Fitting a helical minibinder to the ApaG domain of POLDIP2

A tryptophan sits on a beta strand of the ApaG domain of human polymerase delta-interacting protein 2, in a site it shares with a histidine, a proline, a phenylalanine and several arginines. An 80-residue minibinder was modelled with two helices lying against this surface.

Target sequence: RETTENIRVTVIPFYMGMREAQNSHVYWWRYCIRLENLDSDVVQLRERHWRIFSLSGTLETVRGRGVVGREPVLSKEQPAFQYSSHVSLQASSGHMWGTFRFERPDGSHFDVRIPPFSLESNKDEK

Starting binder: GLSKEEQLEILKEETAPKIIPLHNKMMRIRQKWKDDLKAQGIDYKDAEPSDEVNEELNRLRKQINDIMWEYDEKADKIEQ

This is the structural model for those sequences.
């Protein structure tokens, strides 16, 4: 979990399993994210920007507006927003990190770091 | 001049080889810790790594994190 510009970001990943696809294995994770506005100022989440590193050596970027189809407003009255999403890799482990872009009422923007977290599977009991 | 896409591909090719050996070293350290416990008849699920092992793992994690944020900064400048 990380705090940037009075926004606290907490991430919890969960390994969901592996599926075979032709000549490769696809590993799945779910991750739960909690965003907390620790300040009284109103801010709105506008963009997400993910970096996804697979141990197979690939590095992908995902960016888009909002999260889960929403652009939540974090205010004093509703200071927290929580959601879950999922990610897959063709490798049994990887790393994921990025930023959320928030907008202030005056139209200015700032980026909030998403704490790097590992995507690990429990199939590697070795 | 290189296109933005070519610059990003080069940056990706420079970054991945830095992370992989650090991650593999972390996995080797964890595996040795599990193997040492098994030799003592201890289930690693009931144990915590020593402070020394944890410090080494944390150093490696910090190195990986620094590489990831450096990539992030460089990729953003290319995208501008």
């Amino acid at each position: 979990r990380e705090t940037t510009e009075n926004i606290r970001v907490t991430v919890i990943p969960f390994y969901m399993g592996m599926r075979e696809a032709q000549n490769s294995h696809v590993y799945w994770w779910r991750y739960c994210i909690r965003l907390e506005n620790l300040d009284s100022d109103v801010v709105q989440l506008r963009e997400r920007h993910w970096r996804i590193f697979s141990l197979s050596g690939t590095l992908e970027t995902v960016r888009g507006r909002g999260v889960v189809g929403r652009e939540p407003v974090l205010s004093k009255e509703q200071p927290a927003f929580q959601y879950s999403s999922h990610v897959s890799l063709q490798a049994s482990s990887g790393h994921m990190w990025g930023t959320f872009r928030f907008e202030r009422p005056d139209g200015s923007h700032f980026d909030v770091r998403i704490p790097p977290f590992s995507l690990e599977s429990n199939k590697d009991e070795k | 001049g290189l296109s933005k896409e070519e610059q990003l591909e080069i940056l990706k090719e420079e970054t991945a080889p830095k992370i992989i050996p650090l991650h593999n070293k972390m996995m080797r350290i964890r595996q040795k810790w599990k193997d040492d416990l098994k030799a003592q008849g201890i289930d690693y699920k009931d144990a915590e790594p020593s402070d020394e092992v944890n410090e080494e793992l944390n150093r490696l994690r910090k190195q990986i994190n620094d590489i990831m944020w450096e990539y992030d900064e460089k990729a953003d400048k290319i995208e501008q």

Nothing was measured: all structures and effects on binding were computed. Each candidate was made from the best design so far, the template, and compared with it.

The first candidate carried K34R+W69E+Y71V. In the binder's second helix, W69 had rested against target W97, G98, R113 and P116, and Y71 against target R51 and L59; K34, in the first helix, had no steady partner. The predicted effect on binding was negative. The binder could not be placed reliably, perhaps because a carboxylate and a small valine could not cover the surface the aromatic rings had buried.

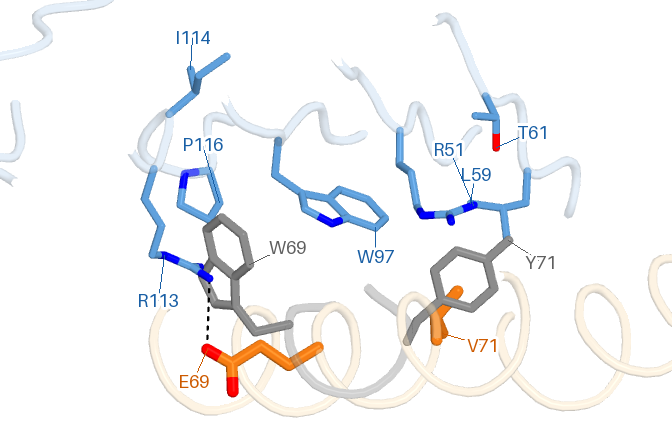
W69E+Y71V near target R51, L59, W97 and P116, with old side chains gray, new ones orange and target residues blue. The close-ups each come from a single predicted structure, whose polar contacts are dashed; the description keeps to bonds found in a majority of the models.

M68I changed a second-helix methionine that touched target H95, W97 and P116 and made a backbone hydrogen bond to W97. In the prediction, the sequence containing M68I bound more loosely. Isoleucine kept the same neighbors but lost the hydrogen bond, suggesting that a branch so close to the backbone fitted awkwardly.

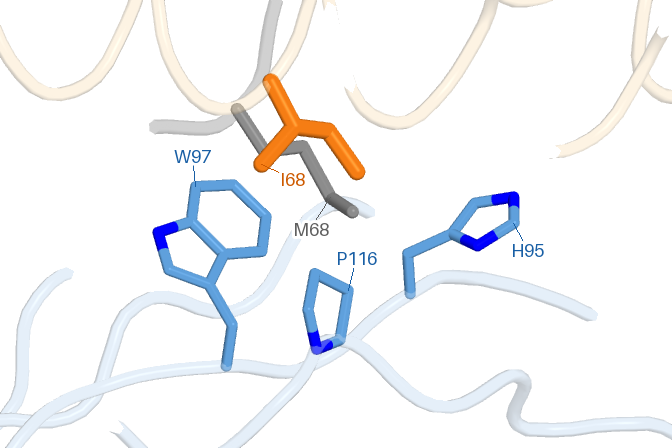
M68I beside target H95, W97 and P116.

A16H+M68E+Y71E replaced that methionine and the nearby tyrosine, along with a first-helix alanine lying against target G57. The computed outcome, relative to the template, was a large loss. No dependable pose emerged. Burying carboxylates against largely nonpolar surface was a plausible cost, though the histidine may have contributed.

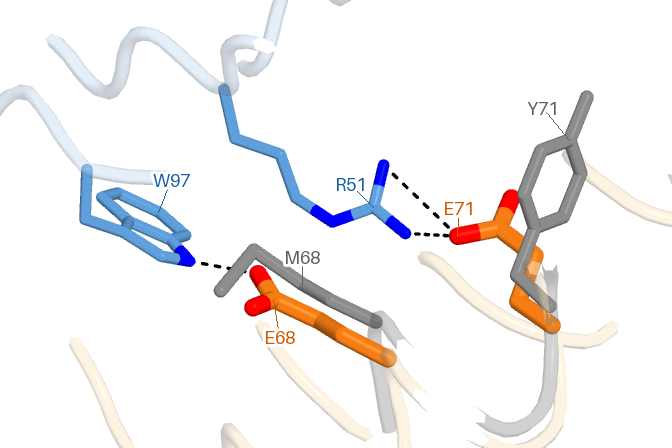
M68E+Y71E near target R51 and W97, with the old binder laid onto the new pose.

Y71F removed only the hydroxyl from the binder ring that lay against target R51 and L59. It was expected to leave affinity about intact, and the template stayed. Phenylalanine kept both partners and also reached target W97, so the hydroxyl appeared dispensable.

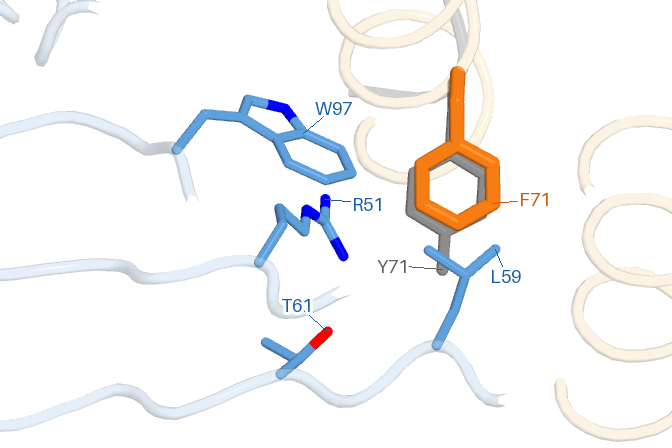
Y71F among target R51, L59, T61 and W97.

V53I+I67V+M68L made conservative changes along the second helix. Binder V53 and I67 had no lasting target contact, while M68 occupied the patch formed by target H95, W97 and P116. When binding was modelled, the combination helped, and it became the template. Binder L68 packed against target W97 and P116 and kept the backbone hydrogen bond, while I53 and V67 stayed out of contact. Binder Y71 now reached target W97, and binder E79 paired with target R51. Leucine may have seated the helix better, but this candidate alone could not apportion the credit.

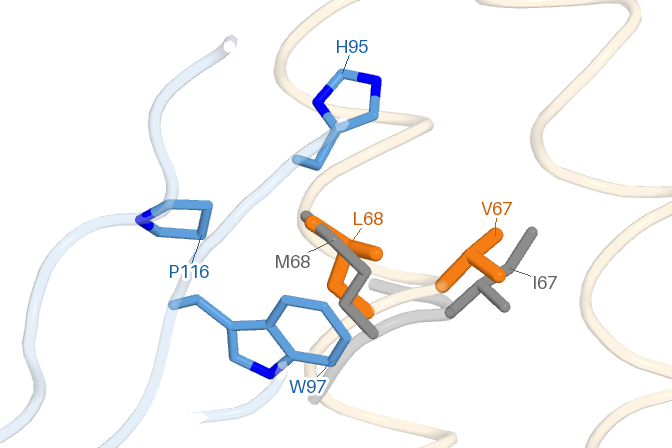
I67V+M68L with target H95, W97 and P116.

L68M restored methionine where leucine had met target W97 and P116, keeping binder I53 and V67. Following this mutation, the binder was predicted to bind far less tightly. Methionine regained target H95 and kept the hydrogen bond, yet binder Y71 lost target W97 and binder E79 lost target R51. This isolated the value of leucine in the new background. Since methionine, isoleucine and leucine are all hydrophobic and similar in size, shape probably decided among them.

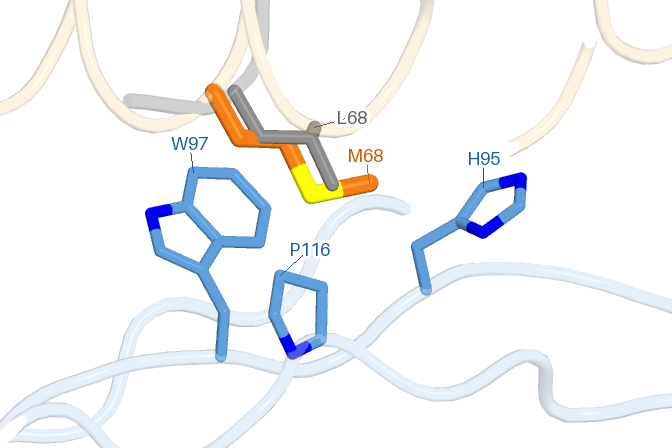
L68M against target H95, W97 and P116.

R30D+R61L+L68M combined the same exchange beside target W97 with the removal of two binder arginines. R30, in the first helix, had no steady partner, and R61, in the second, only grazed target P116 and S118. The modelled effect on binding was strongly negative, and the pose was too uncertain to interpret. L68M had already been costly alone, so little could be inferred about the arginines.

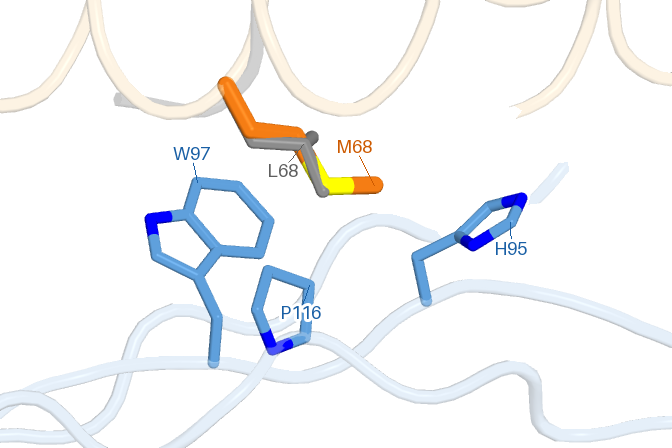
The L68M mutation of this candidate, with target H95, W97 and P116.

K12Y+A16L+K45H altered the binder's first helix and connecting loop. K12 had lain along target L59 and hydrogen-bonded to its backbone, A16 had touched target F53, and K45 had brushed target D124. This sequence was predicted to bind more loosely. Binder Y12 met target F53, G57 and T58 and bonded to the backbone of S54 and G57; binder L16 met target F53 and L55, and H45 reached target E125. However, binder L68 lost its hydrogen bond to target W97, as did binder H23 to target H95. The bulkier residues may have made their contacts by displacing better ones.

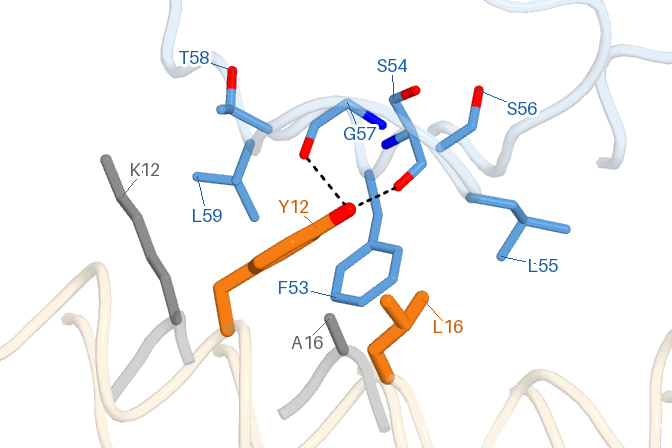
K12Y+A16L along the target segment from F53 to L59.

D72S replaced a second-helix aspartate that formed a salt bridge with target R51. Against the template, the predicted outcome was a gain, and the mutation was carried forward. Serine hydrogen-bonded to target W97 instead, while binder E79 lost its bridge to target R63. With binder D76 and E79 available to pair with target R51, the aspartate was perhaps redundant, and a small neutral hydroxyl is easier to bury beside an indole ring.

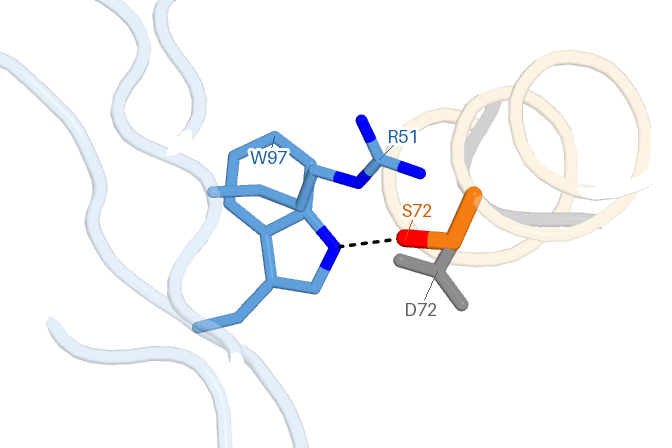
D72S with target R51 and W97.

K12E+A16L+Y44F changed the binder lysine on target L59, the alanine against target F53 and G57, and a loop tyrosine that skimmed target K123. Together they were expected to lower affinity. Binder L16 kept the alanine's partners and F44 reached target K126, but E12 hardly met target L59. A glutamate side chain cannot donate a hydrogen bond as lysine does, which offered one possible explanation.

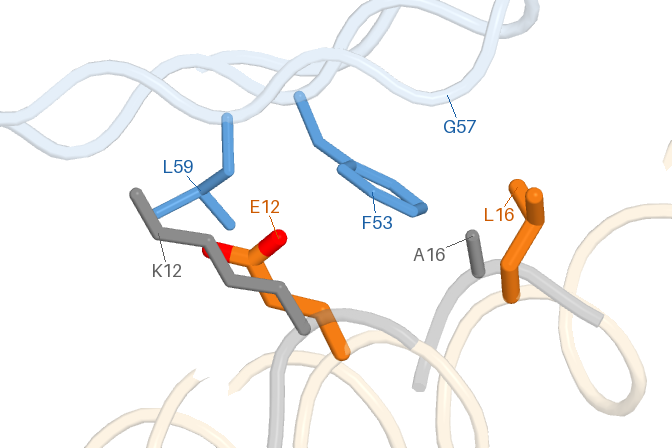
K12E+A16L near target F53, G57 and L59.

L68F+S72V+D76E ran along one face of the second helix, where L68 touched target H95, W97 and P116, S72 bonded to target W97, and D76 paired with target R51. When binding was computed, the set hurt it badly. There was no trustworthy pose to inspect. Valine lacks serine's hydroxyl and phenylalanine may have crowded the tryptophan, but neither effect was isolated.

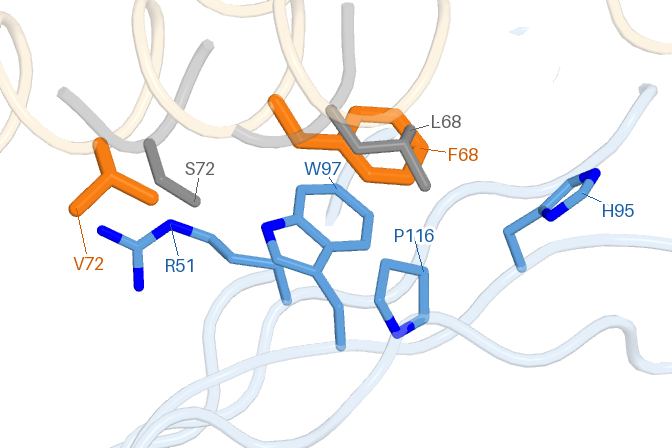
L68F+S72V with target R51, H95, W97 and P116.

Q31Y+I64N+A75E involved a first-helix glutamine with no regular partner, a second-helix isoleucine against target H95, and an alanine just within reach of target R51. Following these mutations, the binder was predicted to hold the target less tightly. Binder N64 hydrogen-bonded to target H95, E75 paired with target R51 and bonded to target T61, and Y31 stayed free. Meanwhile binder Y71 lost target W97 and binder E79 lost target R51. The new polar contacts may not have repaid the cost of shedding water and giving up nonpolar packing.

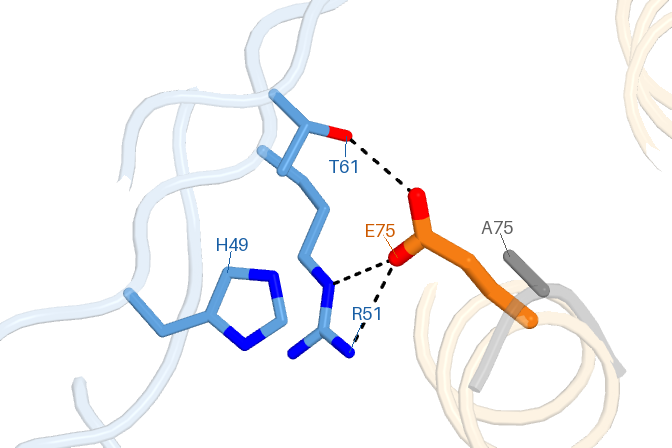
A75E near target H49, R51 and T61.

E13K+P21I+R61K changed two first-helix residues and one in the second, none in steady contact with the target. The predicted effect on binding was positive, and this candidate became the template. The new side chains made no steady contact either. Binder E48 gained a salt bridge to target K126, while binder H23 lost its hydrogen bonds to target S93 and H95. The contacts did not explain the gain; removing a proline may have steadied the first helix, but that was not tested alone.

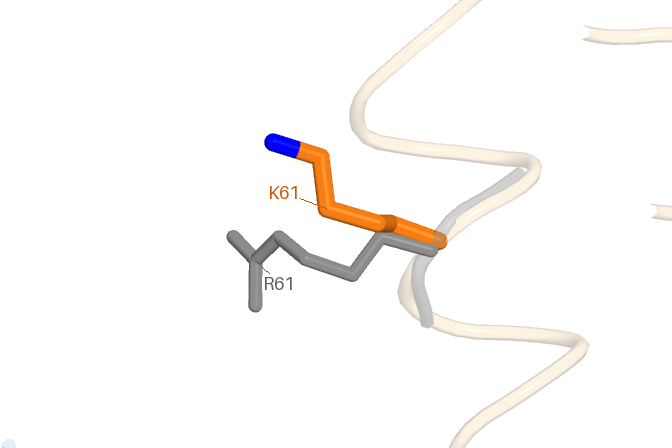
R61K on the binder, with no target residue close enough to draw.

T15W+A16S+I19W altered the first helix where T15 met target L59, A16 met target F53 and G57, and I19 met target F53. The sequence containing them bound far more loosely in the model. Binder W19 spread over target F53, S54, L55, G94 and H95, and S16 kept target F53, but W15 only grazed that ring. Binder K12 also lost its bond to the backbone of target L59. The large indoles probably disturbed the helix's close fit.

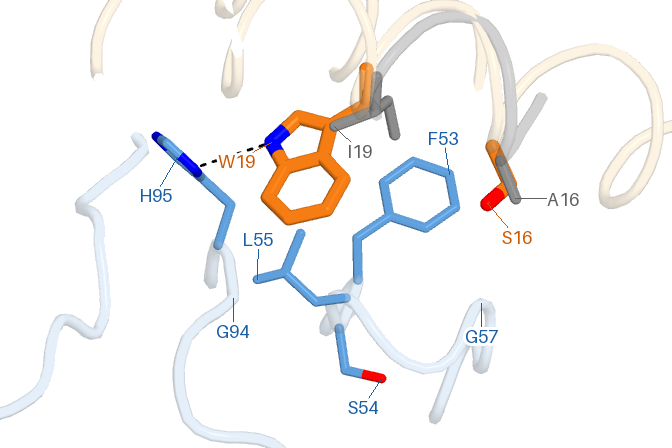
A16S+I19W near target F53, L55, G57 and H95.

W33H+K34N+Y71V replaced binder W33, which had no steady target contact, K34, which brushed target E125, and the tyrosine on target R51 and L59. Compared with the template, the predicted outcome was a large loss. Binder V71 touched target L59 and W97 but no longer R51, while H33 stayed free and N34 skimmed target D124. Losing the ring at position 71 was a plausible cause, although W33 might also have supported the binder's own fold.

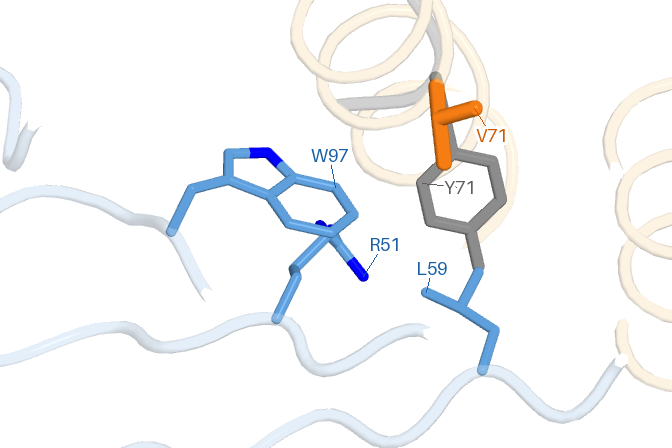
Y71V beside target R51, L59 and W97.

K12L+A47Y+L68Y changed the binder lysine bonded to target L59, a loop alanine at the edge of target K126, and the leucine on target H95, W97 and P116. The set was expected to lower affinity. Binder Y68 kept those neighbors, added target F53 and hydrogen-bonded to H95; binder Y47 made a backbone hydrogen bond to target K126, and L12 lay against target F53 and L59. The backbone hydrogen bonds involving target L59 and W97 were both gone, however, and the added contacts apparently did not compensate.

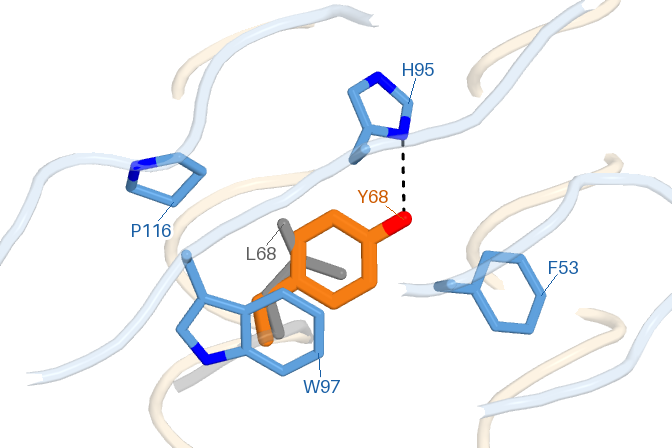
L68Y among target F53, H95, W97 and P116.

The best design overall was therefore the one produced by E13K+P21I+R61K, which also carried V53I+I67V+M68L and D72S. It was predicted to bind far better than the start, with a confidently modelled interface.

Final binder: GLSKEEQLEILKKETAPKIIILHNKMMRIRQKWKDDLKAQGIDYKDAEPSDEINEELNRLKKQINDVLWEYSEKADKIEQ

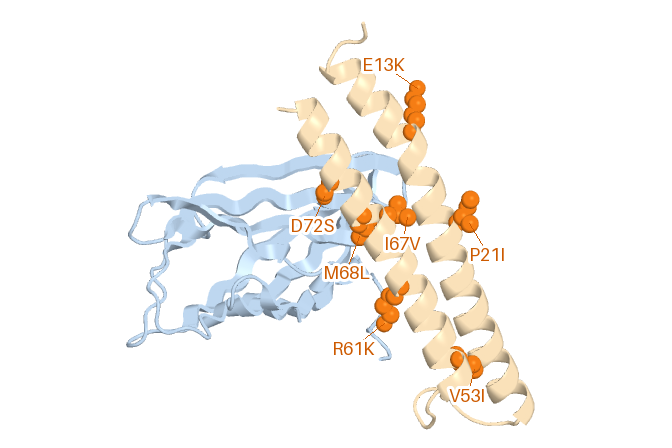
The final complex, with the target pale blue, the binder pale orange and side chains that differ from the start as orange spheres.

The predictions favored a second helix fitted closely around target W97. That meant leucine at binder position 68, in preference to methionine or isoleucine, and a small hydrogen-bonding serine at 72 in preference to aspartate. Position 71 accepted either tyrosine or phenylalanine over target R51 and L59. These preferences rested on single mutations. With less direct support, the predictions favored keeping binder W69 against target W97 and P116, a nonpolar I64 against target H95, and acids at 76 and 79 facing target R51, with the latter also reaching R63.

On the first helix, the favored design kept lysine at 12 to bond with the backbone of target L59, small residues at 15 and 16, isoleucines at 19 and 20 against target F53, and histidine at 23 against target L55. Combinations that added bulk at 15, 16 or 19, put acids at 68, 69 or 71, placed a ring at 68 or removed the ring at 71 were all predicted to bind less well. Several unfavorable candidates made new contacts while losing established ones, so the predictions favored preserving the close packing and backbone hydrogen bonds over reaching for more of the target.